Researcher: The target is toxin YafO from Pasteurellaceae, possibly just one domain of it.

Target sequence: MPAKFTFLPILTNIPYIDRLAVGLALHHDTGKYPDFLGHSGGFEQNAKASDSQLHKIHIALYQNDWTLRTWQKRSGYTRTCDNFVIYVRHFFFDDCFQIIDILTPDAHKTLDSRISHYIELAEQFHALNQQEMSVIDFYTSSHQISKTITLTR

Starting minibinder: MTLKEAAKALLEEEKKEGLPPDRVFLAQIAIMLELKRMFPGKTYKEISAMIEEVLEENPELKEYFGQ

Backbone model:
Amino acid sequence: MPAKFTFLPILTNIPYIDRLAVGLALHHDTGKYPDFLGHSGGFEQNAKASDSQLHKIHIALYQNDWTLRTWQKRSGYTRTCDNFVIYVRHFFFDDCFQIIDILTPDAHKTLDSRISHYIELAEQFHALNQQEMSVIDFYTSSHQISKTITLTR
Amino acid sequence: MTLKEAAKALLEEEKKEGLPPDRVFLAQIAIMLELKRMFPGKTYKEISAMIEEVLEENPELKEYFGQ
């Protein structure tokens, strides 16, 4: 099923949060990477976070991120930087995802201090029932914004 | 430093960096997040409104950020 991305209401006023949501949907639907996204992963070293369906993916935000040896000329699967998009997949509506944070700067150093909060937010998303989910405005890869996104391997 | 002064300074610094047009939106995300860290008592809505005000007052910035 096509991926559907929303974001926490508190994130609504972050500019271009909708483009990020469409970019993530494109990534999940195609396996390709928007040029601003990189290596994705779960929380394999934290059982509670992993069980809560938390995911993270690298995002290039600053000019210096694009020139990193770990980013420049690398495929999406291999490129890394020190910023994450943190998001959650719903347990039951497994085509539904929610962006819960954009962690920057120093994401690798700060992630551990945020994990308990992210788990709490993920559990709130999981607690939404079908009626509550049905009123959420989701973004998909079919959104016209997708035409602005360059996909890379 | 006020929110408005910080917003203008960050927007000007980003324009000085000169990202390609297809990457400029990422800089706006980064600026929003930095302003939130500097002014944790402000909501994202308040910061967004201030950025819009600064862009309206500064045509060169507005052009660079595609507003």

Modeller: All structures and effects on binding here are computer predictions, not laboratory measurements.

Researcher: The first step is Q28W+K45N. The binder's Gln28, in helix 2, lies against the target's Pro15 and Tyr16, and its Lys45, in helix 3, touches target Asn13. Is this likely to hurt the interaction?

Modeller: Yes, it is predicted to hurt badly, so the starting design stays. Both new residues keep the same partners, while binder Met32 loses target Ile14. The bulky tryptophan may fit poorly against that loop, but the two mutations cannot be separated.

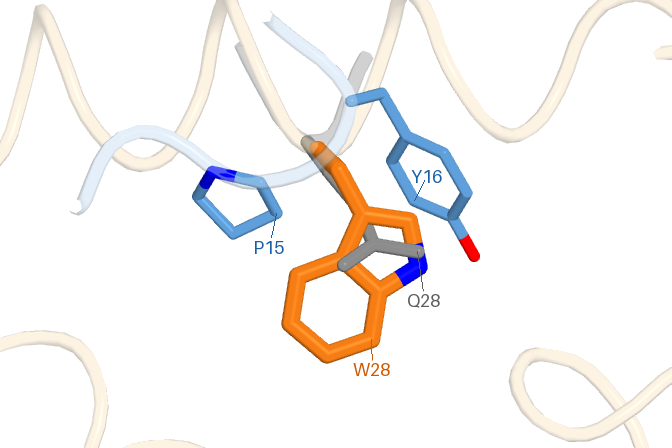
Q28W beside target Pro15 and Tyr16, with the old side chain gray, the new one orange and target residues blue. Dashes in these pictures mark polar contacts in a single prediction; the description keeps to bonds found in a majority of the models.

Researcher: Binder Met32, in helix 2, rests on target Ile14 and Pro15. Does M32H leave binding intact?

Modeller: Yes, and predicted binding improves, making this the best design so far. His32 keeps both partners, and binder Ile29 trades target Leu61 for Tyr16. A compact ring may sit against the proline better than a flexible methionine does.

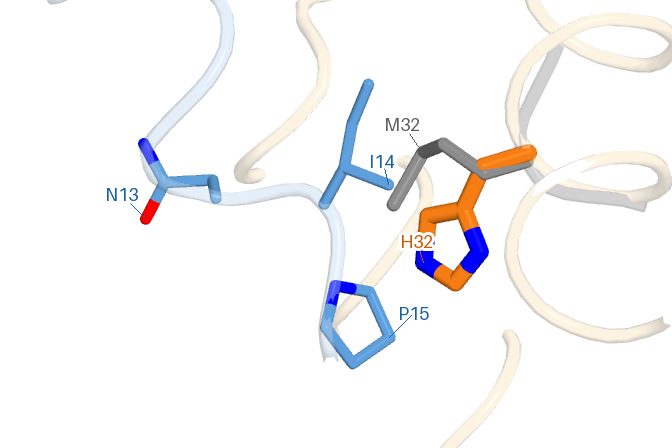
M32H beside target Asn13, Ile14 and Pro15.

Researcher: Binder Glu17, in helix 1, now touches target Gln63, and Ile29, in helix 2, meets target Ile14 and Tyr16. Does E17M+I29V make a better or a worse binder?

Modeller: A far worse one in the predictions, so neither is kept. Met17 still touches Gln63, while Val29 contacts Ile14 and Leu61 but not Tyr16. Valine is one carbon shorter and may underfill this hydrophobic patch, though Met17 could share the blame.

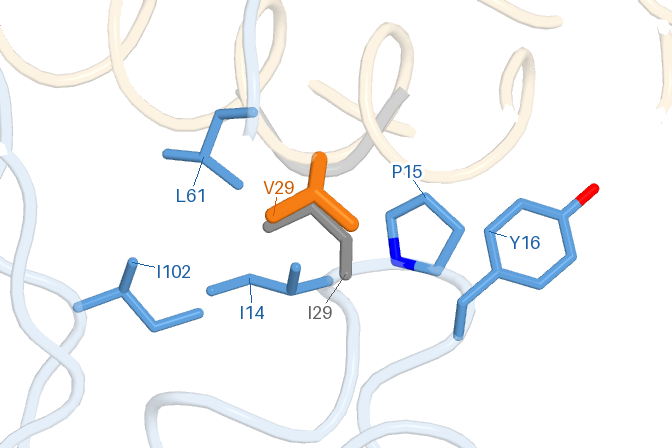
I29V among target Ile14, Pro15, Tyr16, Leu61 and Ile102.

Researcher: In binder helix 3, Tyr44 leans on target Ile10 and Ile14, while Ala49 has no lasting contact. Which way does Y44N+A49E shift affinity?

Modeller: Upward; affinity likely rises, and both mutations join His32 in the best design so far. Asn44 hydrogen-bonds to the backbone of target Ile10, and Glu49 stays off the interface. Shedding the large ring may let the binder settle more comfortably, although an indirect contribution from Glu49 is possible.

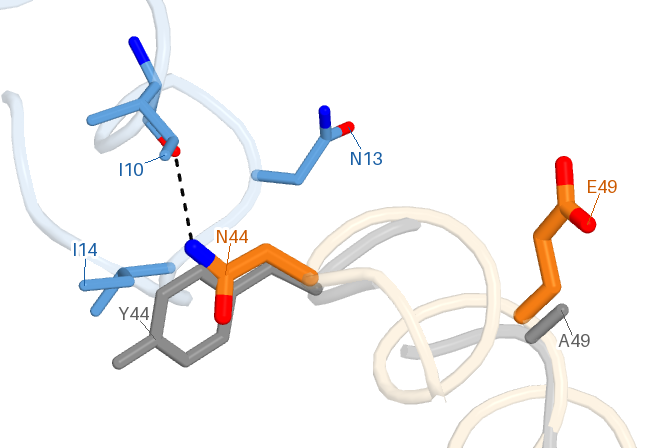
Y44N+A49E, with target Ile10, Asn13 and Ile14.

Researcher: Binder Ile29 now contacts target Tyr16 and Leu61, and Leu33, one helical turn along, contacts target Ile102. Is I29L+L33N a gain or a loss?

Modeller: A large predicted loss, and it is dropped. Leu29 leaves both partners for Ile102, and Asn33 hydrogen-bonds to that residue's backbone. One polar bond probably cannot repay the disturbed hydrophobic packing at two neighbouring positions.

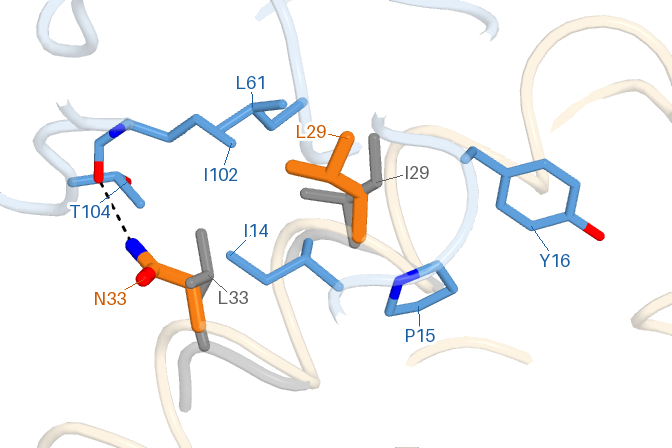
I29L+L33N among target Ile14, Pro15, Tyr16, Leu61, Ile102 and Thr104.

Researcher: I only have budget for variants that improve binding. Does H32F+L33F qualify? Binder His32 covers target Ile14 and Pro15, and Leu33 sits on Ile102.

Modeller: It doesn't; predicted binding goes down. Phe32 keeps the histidine's partners, and Phe33 adds target Ile14 and Thr104. However, binder Arg37 loses its hydrogen bond to the Thr104 backbone and bonds to target Tyr62 instead. The added bulk may be displacing helix 2.

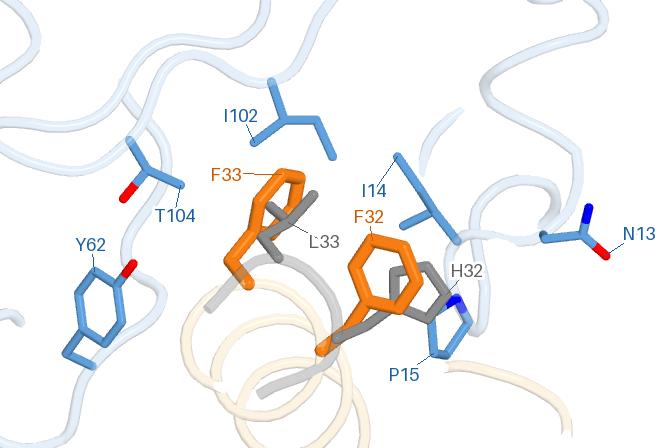
H32F+L33F near target Ile14, Pro15, Tyr62, Ile102 and Thr104.

Researcher: Is L33F alone likely to hurt, replacing the binder leucine that meets target Ile102 while keeping His32?

Modeller: Yes, severely in the model, so Leu33 stays. Phe33 again reaches Ile14, Ile102 and Thr104, and binder Ile29 slips from target Tyr16 to Pro15. The ring seems too large despite touching more residues. Phe32 apparently softened the damage in the previous step, for reasons the contacts leave unclear.

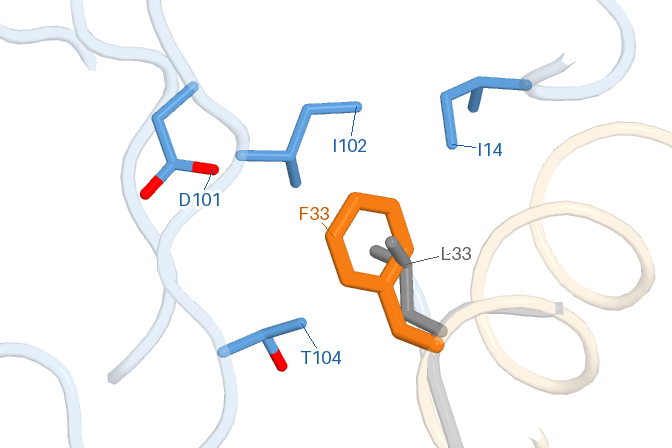
L33F beside target Ile14, Asp101, Ile102 and Thr104.

Researcher: Does I29L+R37Q leave binding intact? Binder Ile29 touches target Tyr16 and Leu61. Arg37, further along helix 2, bonds to the backbone of target Thr104 and lies against Pro105.

Modeller: No, it is predicted to impair binding greatly and is set aside. Gln37 keeps the hydrogen bond but loses Pro105. Leu29 moves to Ile14 and Ile102, and binder Leu26 loses target Ile59 and Leu61. Both leucine variants at 29 abandon the same partners, hinting that isoleucine's branching matters, though neither isolates it.

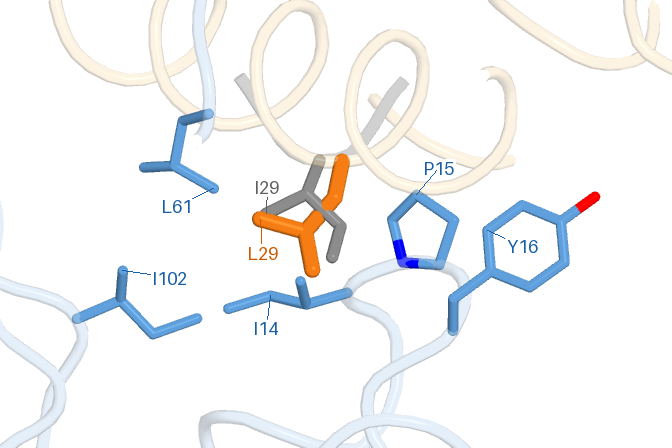
I29L among target Ile14, Pro15, Tyr16, Leu61 and Ile102.

Researcher: Binder Leu19, in the loop before helix 2, touches target Gln63, and Ile31, within that helix, has no consistent partner. Is L19Y+I31V a better or a worse binder?

Modeller: A better one, as modelled, and it becomes the best design so far. Tyr19 lies against target Tyr62 and Gln63 and hydrogen-bonds to the backbones of Leu61 and Gln63. Val31 remains out of steady contact, while binder Ile29 gains target Leu20. Tyrosine's pairing of ring and hydroxyl is the likelier cause, though it isn't tried alone.

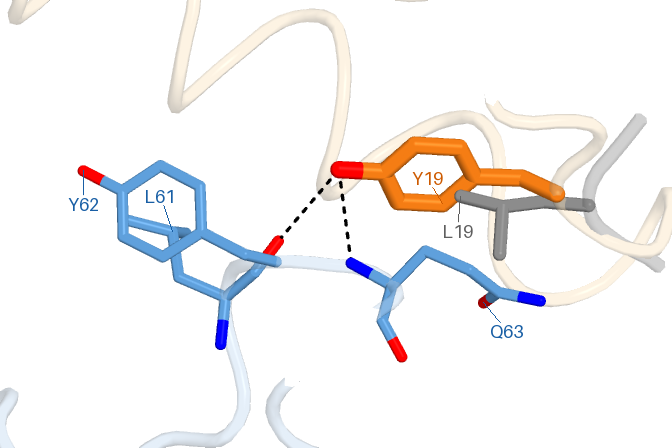
L19Y beside target Leu61, Tyr62 and Gln63.

Researcher: Y19W+L26W replaces that backbone-bonding tyrosine and binder Leu26, which nestles from helix 2 against target Phe36, Leu61 and Trp66. Which direction does affinity take?

Modeller: Downward; it likely drops sharply, and both mutations are discarded. Trp19 touches target Tyr62, Gln63 and Trp66 but makes neither of the tyrosine's hydrogen bonds. Trp26 adds Ile59, while binder Phe25 loses target Phe36 and Ile29 loses Leu20 and Leu61. Lost bonds and crowding could both contribute.

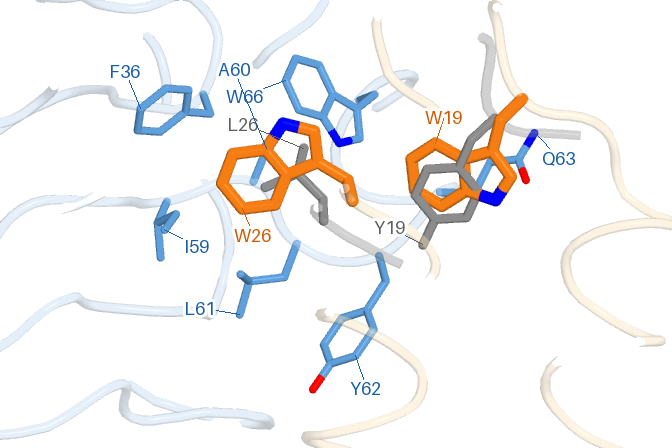
Y19W+L26W near target Phe36, Ile59, Leu61, Tyr62, Gln63 and Trp66.

Researcher: Binder Glu17 now only grazes target Gln63 and Asn64, and Arg23, early in helix 2, rests on target Trp66. Is E17D+R23Y a gain or a loss?

Modeller: Seemingly a heavy loss, so it isn't carried forward. Asp17 contacts Gln63, and Tyr23 keeps Trp66, adds Phe36 and hydrogen-bonds to target Asp35. Binder Asp22 also no longer sits close to the like-charged Asp35. These changes look favorable, so the contacts do not explain the prediction.

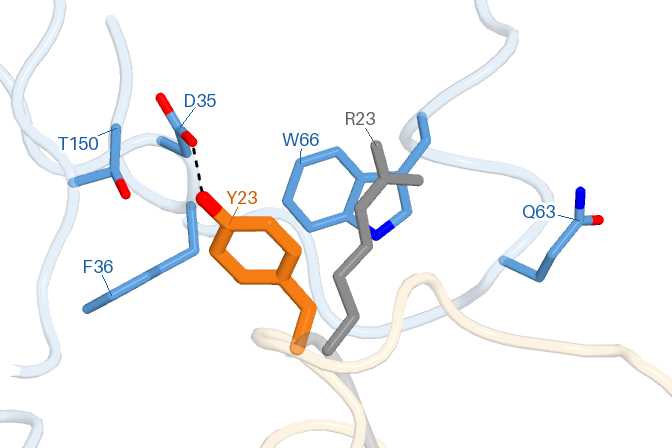
R23Y near target Asp35, Phe36, Gln63 and Trp66.

Researcher: Binder Ile29 sits among target Tyr16, Leu20 and Leu61, and Asn44 bonds to the backbone of target Ile10. Does I29V+N44Q qualify as an improvement?

Modeller: It doesn't; computed binding falls a long way. Val29 keeps Leu61 and picks up Pro15, but loses Tyr16 and Leu20. Gln44 touches Ile10 without the hydrogen bond. As before, valine may be too short, although it again comes with a second mutation.

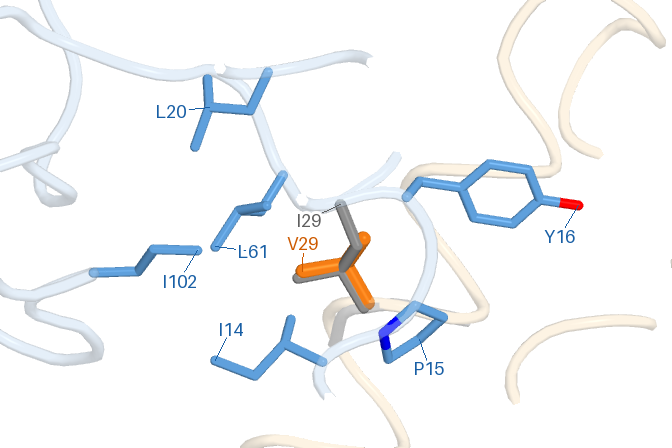
I29V among target Ile14, Pro15, Tyr16, Leu20, Leu61 and Ile102.

Researcher: Is N44F+S48Q likely to hurt? In binder helix 3, Asn44 has its bond to target Ile10, and Ser48 just brushes target Asn13.

Modeller: Yes, it likely hurts, and the design is unchanged. Phe44 exchanges the bond for packing with Asn13 and Ile14, and Gln48 only skims Asn13 and Pro15. Binder Ile29 loses target Tyr16 and Leu20. Together with the earlier tyrosine, this suggests a ring at 44 unsettles helix 2, though Gln48 may contribute.

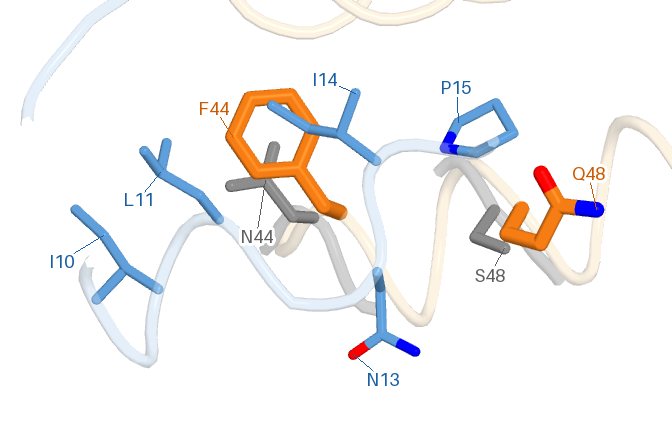
N44F+S48Q near target Ile10, Leu11, Asn13, Ile14 and Pro15.

Researcher: Does I29K, replacing the binder isoleucine between target Tyr16, Leu20 and Leu61, leave binding intact?

Modeller: No, predicted binding suffers badly, so Ile29 stays. The variant has no reliable docked position from which to read contacts. Burying a charge among these hydrophobic side chains is probably too costly.

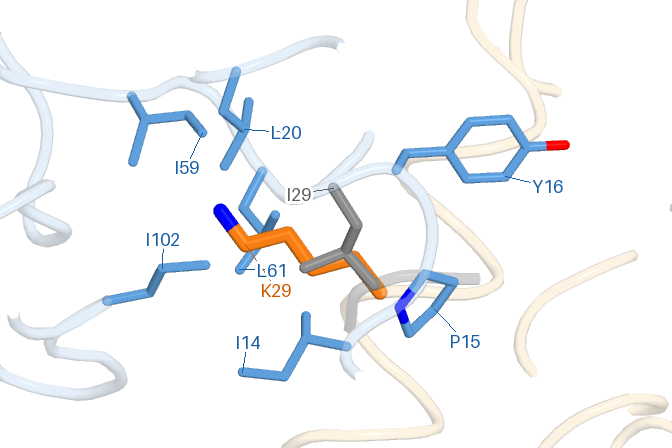
I29K laid onto the earlier design's pose, near target Tyr16, Leu20, Ile59 and Leu61.

Researcher: Binder Leu33 contacts target Ile102. Does L33E give a better or a worse binder?

Modeller: A worse one, by prediction, and it isn't kept. Glu33 leaves Ile102 and touches Thr104. A carboxylate is presumably a poor substitute for leucine against a nonpolar neighbour.

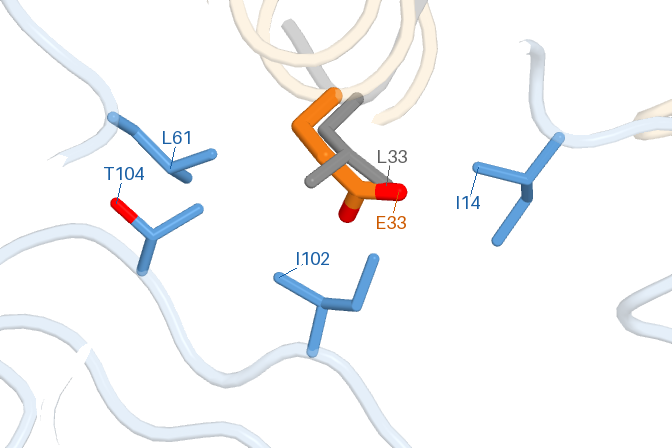
L33E beside target Ile14, Leu61, Ile102 and Thr104.

Researcher: Binder Gln28 lies on target Pro15 and Tyr16, and Ile29 meets Tyr16, Leu20 and Leu61. Which way does Q28E+I29E move affinity?

Modeller: Steeply downward in the model, so both are rejected. Again the binder cannot be placed with confidence. Position 29 seems to tolerate neither sign of charge, although the share due to Glu28 is unknown.

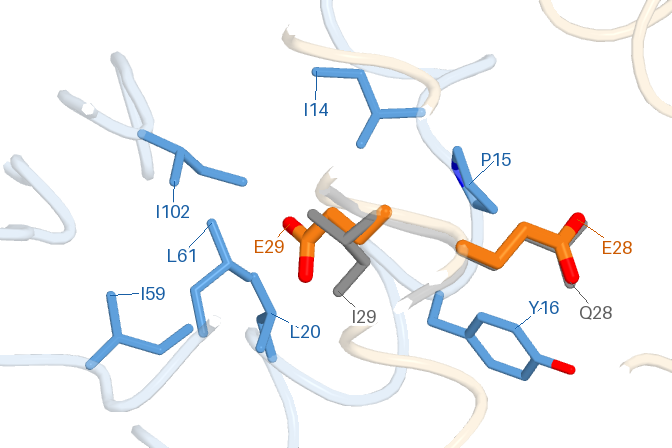
Q28E+I29E laid onto the earlier design's pose, near target Pro15, Tyr16, Leu20 and Leu61.

Researcher: Gly18, in the binder's loop, scarcely reaches target Gln63, and binder Lys45 touches target Asn13. Is G18A+K45L a gain or a loss?

Modeller: Seemingly neither; it is a predicted wash, and the best design so far stands. Ala18 remains marginal, and Leu45 still touches Asn13. That contact apparently doesn't need lysine's charge.

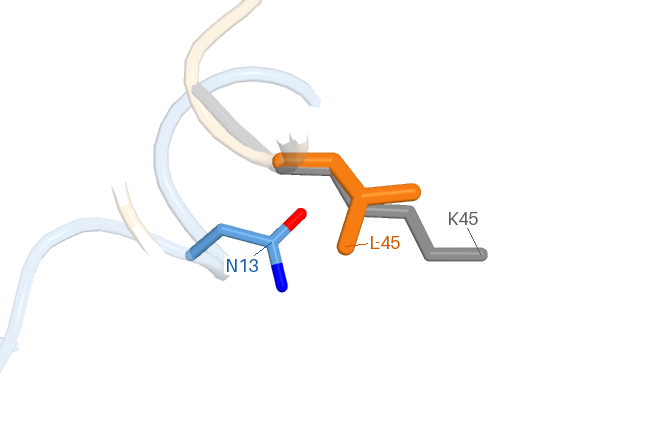
K45L beside target Asn13.

Researcher: N44G removes the binder side chain at the position that bonds to target Ile10. Does it earn a place in my budget?

Modeller: It doesn't; predicted binding is about flat. Gly44 only grazes target Asn13, while binder Ile29 and Leu33 pick up target Ile14. The hydrogen bond therefore looks dispensable, and the earlier gain may owe more to removing tyrosine.

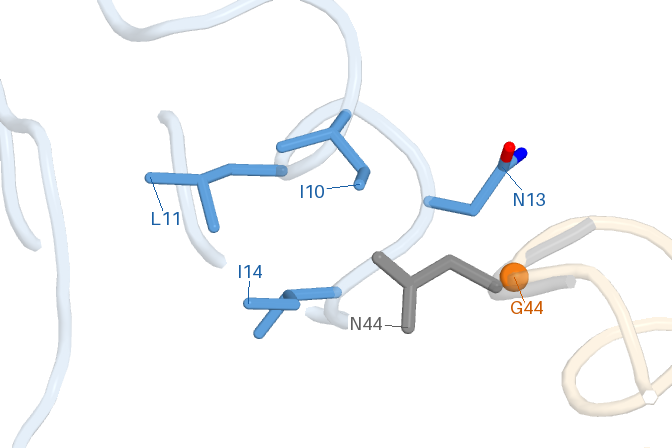
N44G near target Ile10, Leu11, Asn13 and Ile14.

Researcher: Which design is best overall?

Modeller: The one carrying L19Y+I31V+M32H+Y44N+A49E, which is predicted to bind far better than the start, with a confidently modelled interface.

Final sequence: MTLKEAAKALLEEEKKEGYPPDRVFLAQIAVHLELKRMFPGKTNKEISEMIEEVLEENPELKEYFGQ

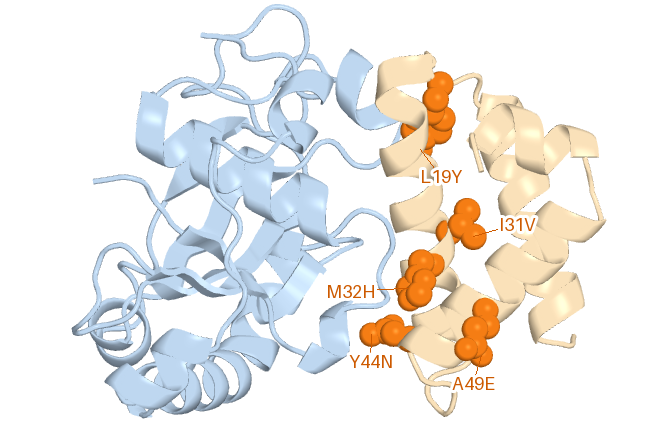
The whole final complex, with the target pale blue, the binder pale orange and side chains that differ from the start as orange spheres.

Researcher: What does this target want from a binder?

Modeller: The predictions favor a closely fitted hydrophobic face on helix 2. Binder Ile29 meets target Tyr16, Leu20 and Leu61, Leu33 meets Ile102, and Leu26 meets Phe36, Leu61 and Trp66. Binder Phe25, never varied, lies against target Tyr16, Arg19 and Phe36.

Around that face, they favor histidine at binder position 32 over target Ile14 and Pro15, tyrosine at 19 bonding to the target backbone, and a small residue at 44. Binder Arg23, Gln28 and Arg37 are worth retaining, though each was changed only alongside another mutation.

They disfavor charge at 29 or 33 and an aromatic ring at 33. With less certainty, they also disfavor valine or leucine at 29, tryptophan at 19, 26 or 28, and rings at 44. Touching more target residues often accompanies weaker predicted binding here, so fit seems to count for more than size.